Binding a strand and its neighboring loops on a flavin reductase family protein

An exposed protein strand offers backbone hydrogen bonds to almost any strand that lies beside it, so a binder must also recognize the side chains nearby. At this site on a flavin reductase family protein from Actinomycetes, those were largely small or nonpolar, with a few histidines and charged groups among them. The problem was to fit a 93-residue minibinder to both the backbone and this mixed surface. All structures and mutational effects described here were computed, not measured.

Target sequence: MNIENPAASPATRSVRPQHTGRWGQPRYEDTDAARKALRRLASGVTVLTVDGGAGARHGTTASSMVAVSREPLILGVCLRRTSTFTRLALAAGTFSVNVLAAGQGDVAGRFADPERPSGDAQFAGLAWTTDPLSGAPLLDGSLSHLSCRLLDRHQVGDHDLLLAEVTAGAHARDTPMLSFAGRLHTTACAGP

Starting binder sequence: DRRYAINLRGRDRKKGTEIYYYWPFPSGPDVPLPPPLPPLLDTPLPPDAFEYLYRYYIKRTKDPRLRRFFRRLREFIRRLRRRYDFEFYIRPR

The two are predicted to dock like this:
């Protein structure tokens, strides 16, 4: 499963540090090894959602979210430059973040699939409701929801960095879904 | 000041998972202040009370952005009731 984040490429990518100097050998022949090393940074998994208007709701799985500022509350997320989500979010000015719980693996896979249907059909069969602030889908069962107002977009290499103010939120006491080494994981860890 | 937020706290009837929501009323330079809170809304309220609050605000609010917020929130609350036990309150933020 491909997840949007700076550590992961669309198609996908065992460099493990060792105490005995394994890192001293010239083993990085290309950027694939570096990409694999970056994927060793564990992250949460989100589905970003936006209301594109006129039946054009859209979602995309991302694991590149970062907290940028605490006051004002600002997050960043990186998406491929070609992402439909970015185009729709720029036009709408708002979007929502669905931080996934451990049991939402099927949701993560659906919104990571480049062959998924366009528009509202993406959400067929899912339990969700409209974010009262952004108008975007809030997926039932998520670990948290964030309502966002888009502030800025920066092109960085083959990705865009979106910056957004967090205007509202919700959370549940549940276990997180994690992305690690190109795979999704669940954990027994639950927060308060 | 009439810059309110809805706070909601609940629990999934089947799984026991606790949930918490916070929705500030829309605000901004061109968004009018909402009507004052109706009496007796400074305590936690059951889901049934939300329909009264919805009717109260819809009757007294002409701005399309505020009306859209209340309509969307009503649908959210109705959906939430099917699965969660919860209470909510509206207070100045």
């Amino acid at each position: 499963m491909n997840i949007e984040n700076p550590a992961a490429s669309p198609a996908t990518r065992s460099v493990r540090p060792q105490h005995t100097g394994r890192w001293g050998q010239p083993r990085y022949e290309d950027t694939d090894a570096a990409r694999k090393a970056l994927r060793r940074l564990a992250s949460g998994v989100t589905v970003l959602t936006v209301d594109g208007g006129a039946g054009a709701r859209h979602g995309t799985t991302a694991s590149s979210m970062v907290a940028v500022s605490r006051e004002p509350l600002i997050l960043g997320v990186c998406l491929r430059r070609t992402s439909t989500f970015t185009r729709l979010a720029l036009a709408a000015g708002t979007f929502s973040v669905n931080v996934l719980a451990a049991g939402q693996g099927d949701v993560a896979g659906r919104f990571a699939d480049p062959e998924r249907p366009s528009g509202d059909a993406q959400f067929a069969g899912l339990a969700w409701t409209t974010d009262p602030l952004s108008g975007a889908p809030l997926l039932d069962g998520s670990l948290s929801h964030l309502s966002c107002r888009l502030l800025d977009r920066h092109q960085v290499g083959d990705h865009d960095l979106l910056l957004a103010e967090v205007t509202a939120g919700a959370h549940a006491r549940d276990t997180p879904m994690l992305s690690f080494a190109g795979r999704l994981h669940t954990t027994a860890c639950a927060g308060p | 000041d009439r810059r309110y937020a809805i706070n909601l706290r609940g629990r999934d009837r089947k799984k026991g998972t606790e949930i918490y929501y916070y929705w500030p009323f829309p605000s901004g330079p061109d968004v009018p202040l909402p009507p004052p809170l109706p009496p007796l809304l400074d305590t936690p309220l059951p889901p049934d009370a939300f329909e009264y609050l919805y009717r109260y605000y819809i009757k007294r609010t002409k701005d399309p952005r505020l009306r859209r917020f209340f309509r969307r929130l009503r649908e959210f609350i109705r959906r939430l009731r099917r699965r969660y036990d919860f209470e909510f309150y509206i207070r100045p933020r």

In the starting model, the binder's second strand paired with the target, its E18, Y20 and Y22 making backbone hydrogen bonds to target R173, H171 and G169, respectively. The binder's second helix lay against the target segment from A127 to L133. Each mutant was compared with its parent, the best design up to that point.

The first mutation, R72N, shortened an arginine of that helix which rested on target T130 and P132. The mutant ranked worse and could not be placed reliably on the target. Asparagine probably lacked the reach to cover the same surface.

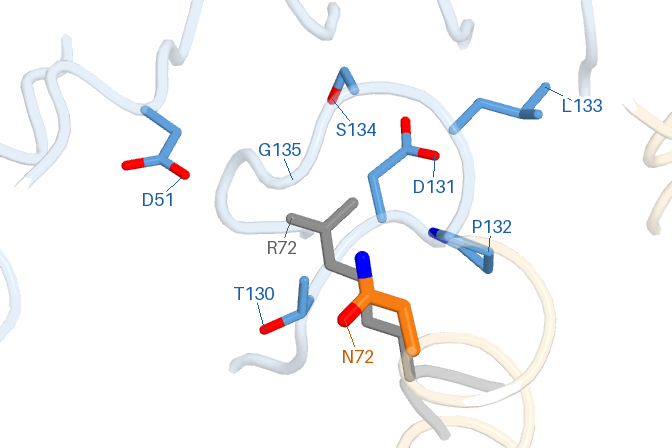
R72N near target T130 and P132, with the old side chain in gray, the new one in orange and target residues in blue. In every panel, a dashed line is a polar contact in that particular model; the discussion ignores those that don't recur across predictions.

R72H put an imidazole ring in place of the same arginine over target T130 and P132. It too was disfavored by the calculation, and no clear binding mode emerged. A compact ring was apparently a poor substitute for a long, flexible, charged chain.

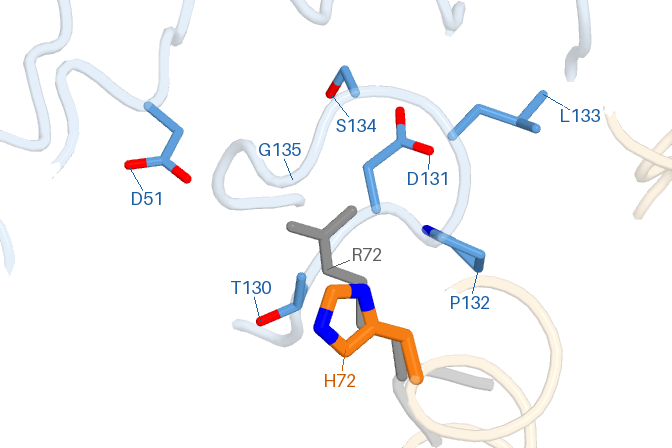
R72H beside the target segment from T130 to G135.

The next mutant combined W23Y, at a strand residue touching target P132, with F76M, at a helix residue touching target T129 and L138. It ranked better and became the parent. Y23 contacted target L133 and A168 as well as P132, while M76 lay against T129 and P132. The smaller ring may have fitted better between the target's loop and strand, although the flexible methionine could equally have supplied the gain.

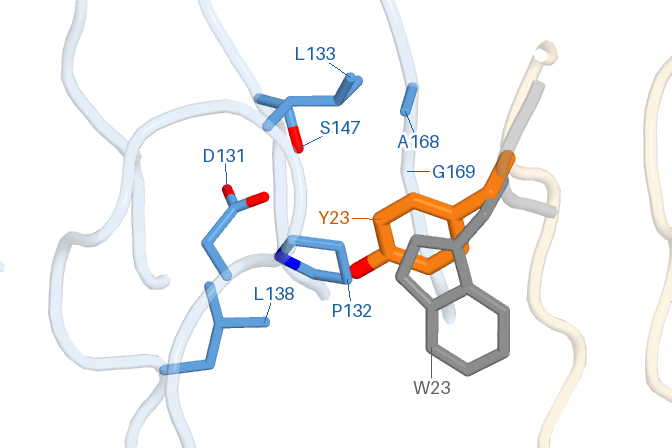
W23Y among target P132, L133 and A168.

Y22S and P24D changed the strand on either side of binder Y23. Y22 had paired with the backbone of target G169, and P24 had rested on target T167 and A168. The pair was predicted to be strongly deleterious, leaving the binder without a dependable position. Serine may have weakened the strand, or aspartate may have brought an uncompensated charge against the methyl group of A168.

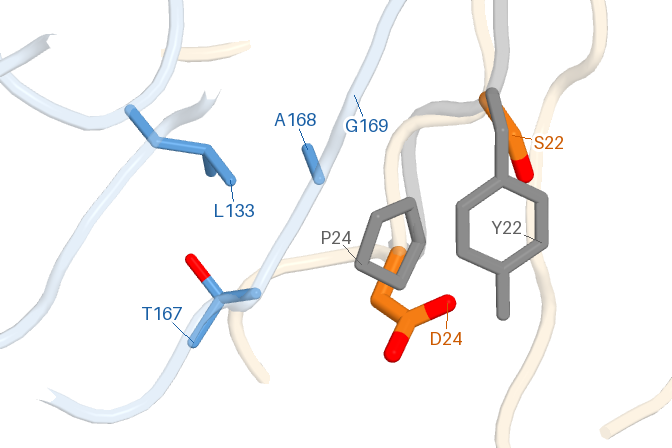
Y22S and P24D alongside target T167, A168 and G169.

In the helix, L73D replaced a leucine touching target P132, and M76L replaced the methionine on T129 and P132. This mutant ranked far worse, and its docking was uncertain. The cost of pressing a carboxylate against a nonpolar proline ring seemed the likelier cause, but neither mutation was examined alone.

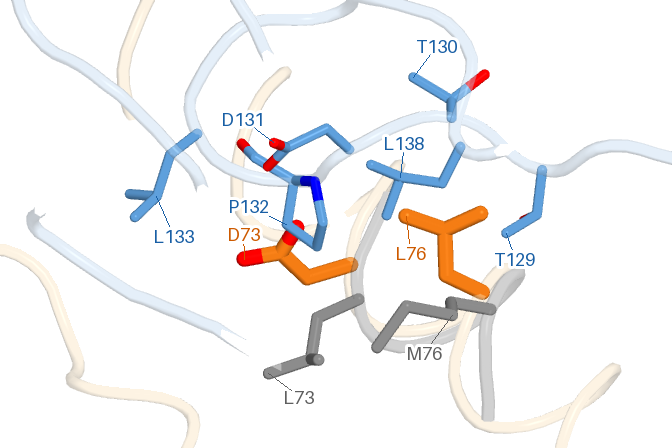
L73D and M76L near target T129 and P132, with the mutant laid onto the parent's pose.

D1S altered the binder's first residue, which had no lasting contact with the target, and Y22E altered the backbone partner of target G169. The calculation favored the pair, and both were carried forward. S1 remained free of the target, E22 kept the hydrogen bond, and binder P24 traded target T167 for L133. Backbone pairing evidently did not need an aromatic side chain at position 22, but the contacts did not clearly explain the improvement.

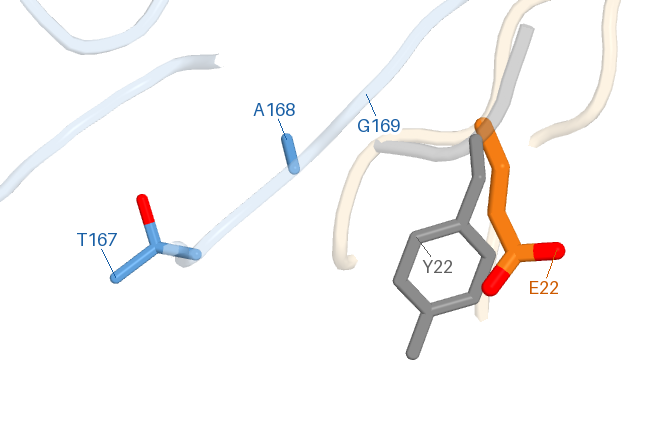
Y22E next to target T167, A168 and G169.

Y23F removed the hydroxyl from the tyrosine on target P132, L133 and A168, while M76F restored phenylalanine where methionine touched P132. The mutant was predicted to bind much more weakly, and no trustworthy complex was obtained. Since F76 had been accommodated in the starting design, the lost hydroxyl was a plausible cause, though no hydrogen bond had been identified for it and the larger residue at 76 may have contributed.

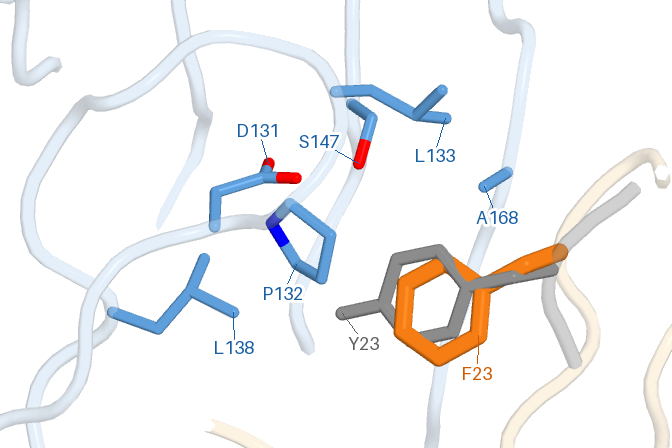
Y23F with target D131, P132, L133 and A168.

E22H exchanged the glutamate paired with target G169 for histidine. The change was predicted to be neutral, and the parent kept E22. H22 made the same backbone hydrogen bond, as tyrosine had before, suggesting that this position worked mainly through its main chain.

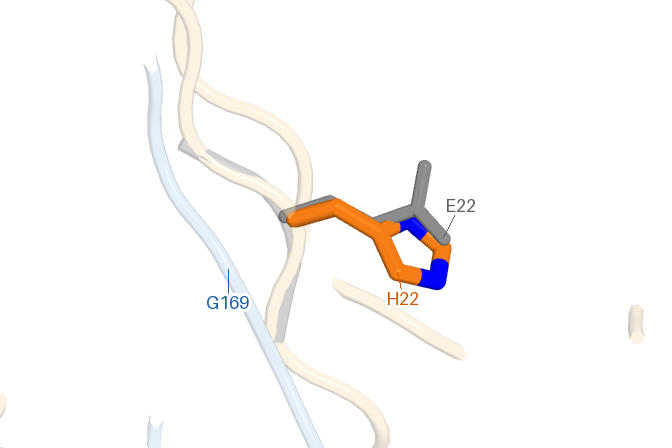
E22H opposite target G169.

T17D changed a strand residue that only grazed target A172 and R173, and R72K changed the arginine then lying on target T130, P132 and G135. Together they were strongly disfavored, with no well-defined arrangement of the two chains. Lysine preserved the positive charge, so the result hinted that arginine's broad guanidinium group mattered, although aspartate, a poor strand former, could also have been responsible.

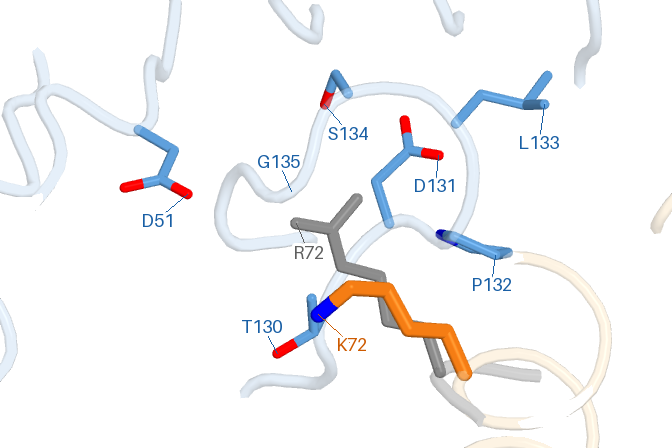
R72K near target T130, P132 and G135.

Y20E was then combined with R79T. Y20 had both paired with and leaned on target H171, while R79 had touched target T129 and donated a hydrogen bond to the backbone of W128. Predicted to bind more tightly, this mutant became the parent. E20 retained only the backbone pairing and T79 only the contact with T129. Elsewhere, however, binder M76 and L80 settled onto T129, and binder Y84 gained a hydrogen bond to target D140. A shorter residue at 79 may have let this end of the helix approach more closely, though its effect could not be separated from that of Y20E.

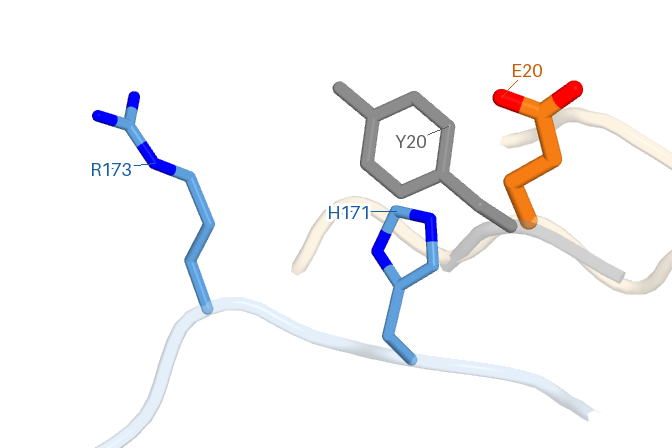
Y20E beside target H171 and R173.

Y21G stripped away a side chain lying on target H145 and A170, and P26Y enlarged a loop residue that by then had no consistent target contact. The mutant ranked far worse, and its position on the target was unresolved. Glycine would be expected both to remove packing and to loosen the pairing strand, which made it the more likely cause.

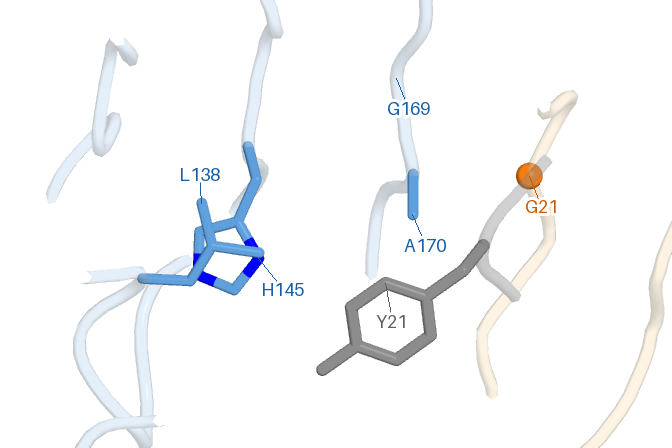
Y21G with target L138, H145 and A170.

P26E placed an acid at the same loop position, where proline had made no sustained contact. It ranked about level with the parent and was not retained. The glutamate did not engage the target either. Proline was therefore dispensable here, which supported, without proving, the view that Y21G had caused the preceding loss.

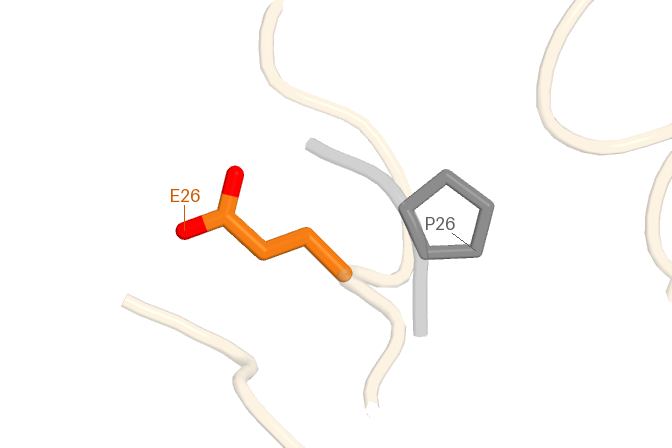
P26E, with the parent laid onto the mutant's pose and no target residue near enough to be drawn.

Y23F and R72K were next made together, changing the tyrosine on target P132, L133 and A168 and the arginine on T130, P132 and G135. The calculation strongly disfavored the combination and gave no reliable interface. Each mutation had now accompanied a large loss with different partners, which suggested that the surroundings of P132 were sensitive even to conservative changes.

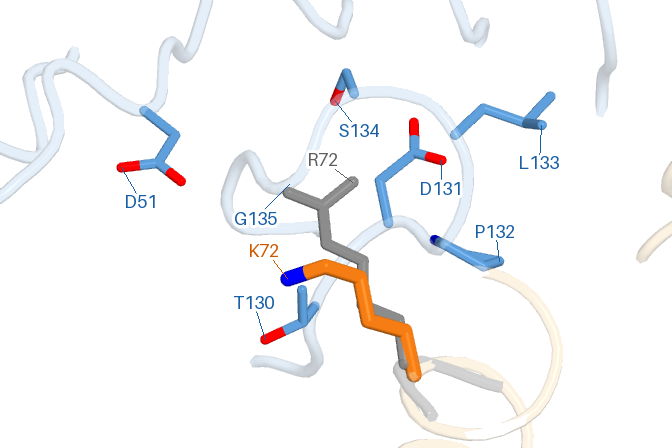
R72K alongside target T130, D131, P132 and G135.

Y23I substituted a branched aliphatic chain for the ring on target P132, L133 and A168, and L80Y enlarged a helix residue on target T129. Weaker binding was predicted. Y80 still touched T129, but I23 reached only L133. Binder K15 and E18 gained salt bridges to target D174 and R173, respectively, yet these apparently did not make up for the packing lost at position 23 or for any cost of the larger Y80.

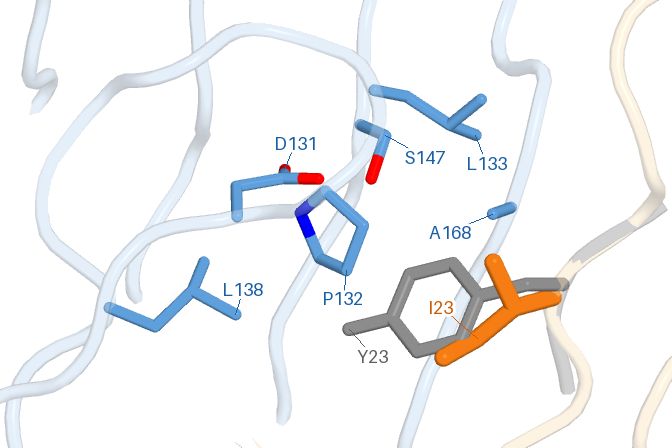
Y23I among target P132, L133 and A168.

F69L replaced a helix phenylalanine on target P132 and L133, accompanied by R72K at the arginine on T130, P132 and G135. The effect was predicted to be strongly deleterious, and the binder found no convincing placement. Every mutant carrying K72 had ranked far worse, so the result could not show whether position 69 itself needed an aromatic ring.

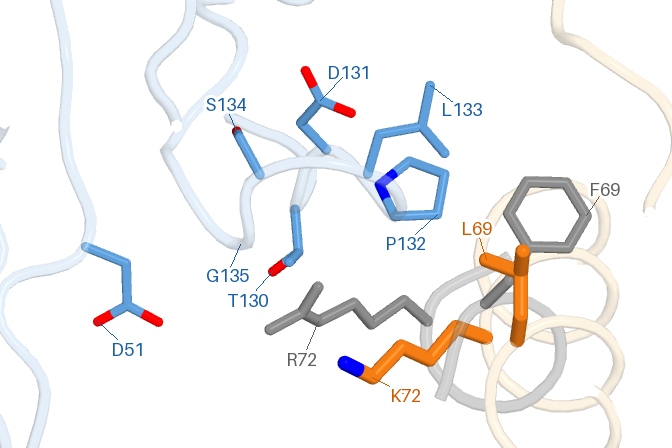
F69L and R72K around target T130, P132 and L133.

L73I moved a branch point in the helix side chain touching target P132. This single mutation was predicted to be beneficial and was kept. I73 stayed on P132, while binder E18 regained its packing and salt bridge with target R173 and binder P24 returned to L133. Binder R72 lost contact with target G135, as did M76 with T129. The isomer probably adjusted the seating of the whole binder while keeping the contact with proline nonpolar.

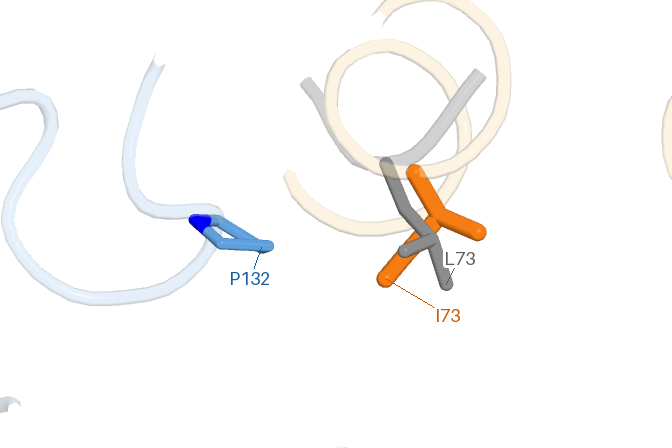
L73I against target P132.

R72N was paired with T79R. In this parent, R72 lay on target T130 and P132 and hydrogen bonded to the backbone of P132, while T79 touched target T129. The mutant ranked far worse. N72 still touched T130 and P132 but lacked the hydrogen bond, and R79 recovered its bond to the backbone of target W128 and lay against W128 and T129. Because R72N had been disfavored alone, it probably accounted for at least part of the loss.

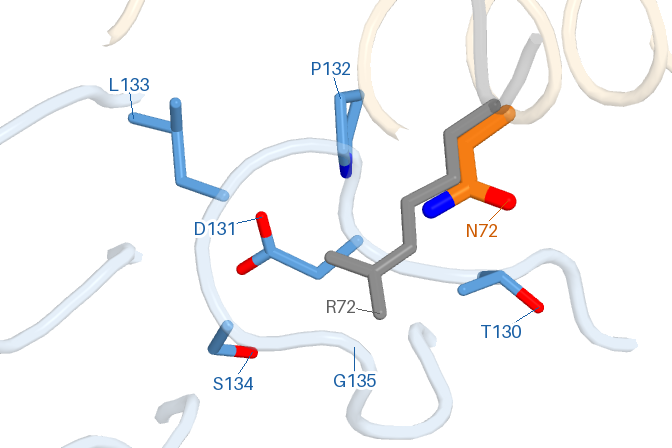
R72N beside target T130 and P132.

The best design was thus the L73I mutant, which also carried D1S, Y20E, Y22E, W23Y, F76M and R79T. It ranked far better than the starting design, and its interface was modelled with confidence.

Final binder sequence: SRRYAINLRGRDRKKGTEIEYEYPFPSGPDVPLPPPLPPLLDTPLPPDAFEYLYRYYIKRTKDPRLRRFFRRIREMIRTLRRRYDFEFYIRPR

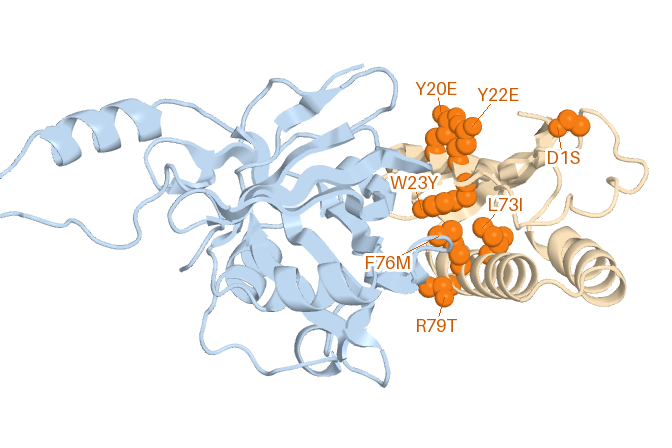
The final complex, with the target in pale blue, the binder in pale orange and side chains that differ from the start as orange spheres.

Overall, the predictions favored a binder that paired with the target's backbone and enclosed the loop at target P132 and L133. Binder positions 18, 20 and 22 supplied the pairing with target R173, H171 and G169. Glutamate served at each, adding a salt bridge at 18, and position 22 accepted histidine about equally. Along the same strand, the favored design kept Y21 on target A170, P24 on L133 and A168, and a tyrosine at 23 spanning P132, L133 and A168.

From the helix, the predictions favored arginine at 72, long enough to lie on target T130 and P132 and bond to the loop's backbone, together with nonpolar F69, I73 and M76 around P132. Farther along, binder T79 and L80 covered target T129, and binder R83 and Y84 met target D140 with a salt bridge and a hydrogen bond. The clearest change to avoid was replacing R72. On the less direct evidence of paired mutations, the predictions also argued against phenylalanine or isoleucine at 23, glycine at 21, and aspartate at the nonpolar contacts made by positions 24 and 73.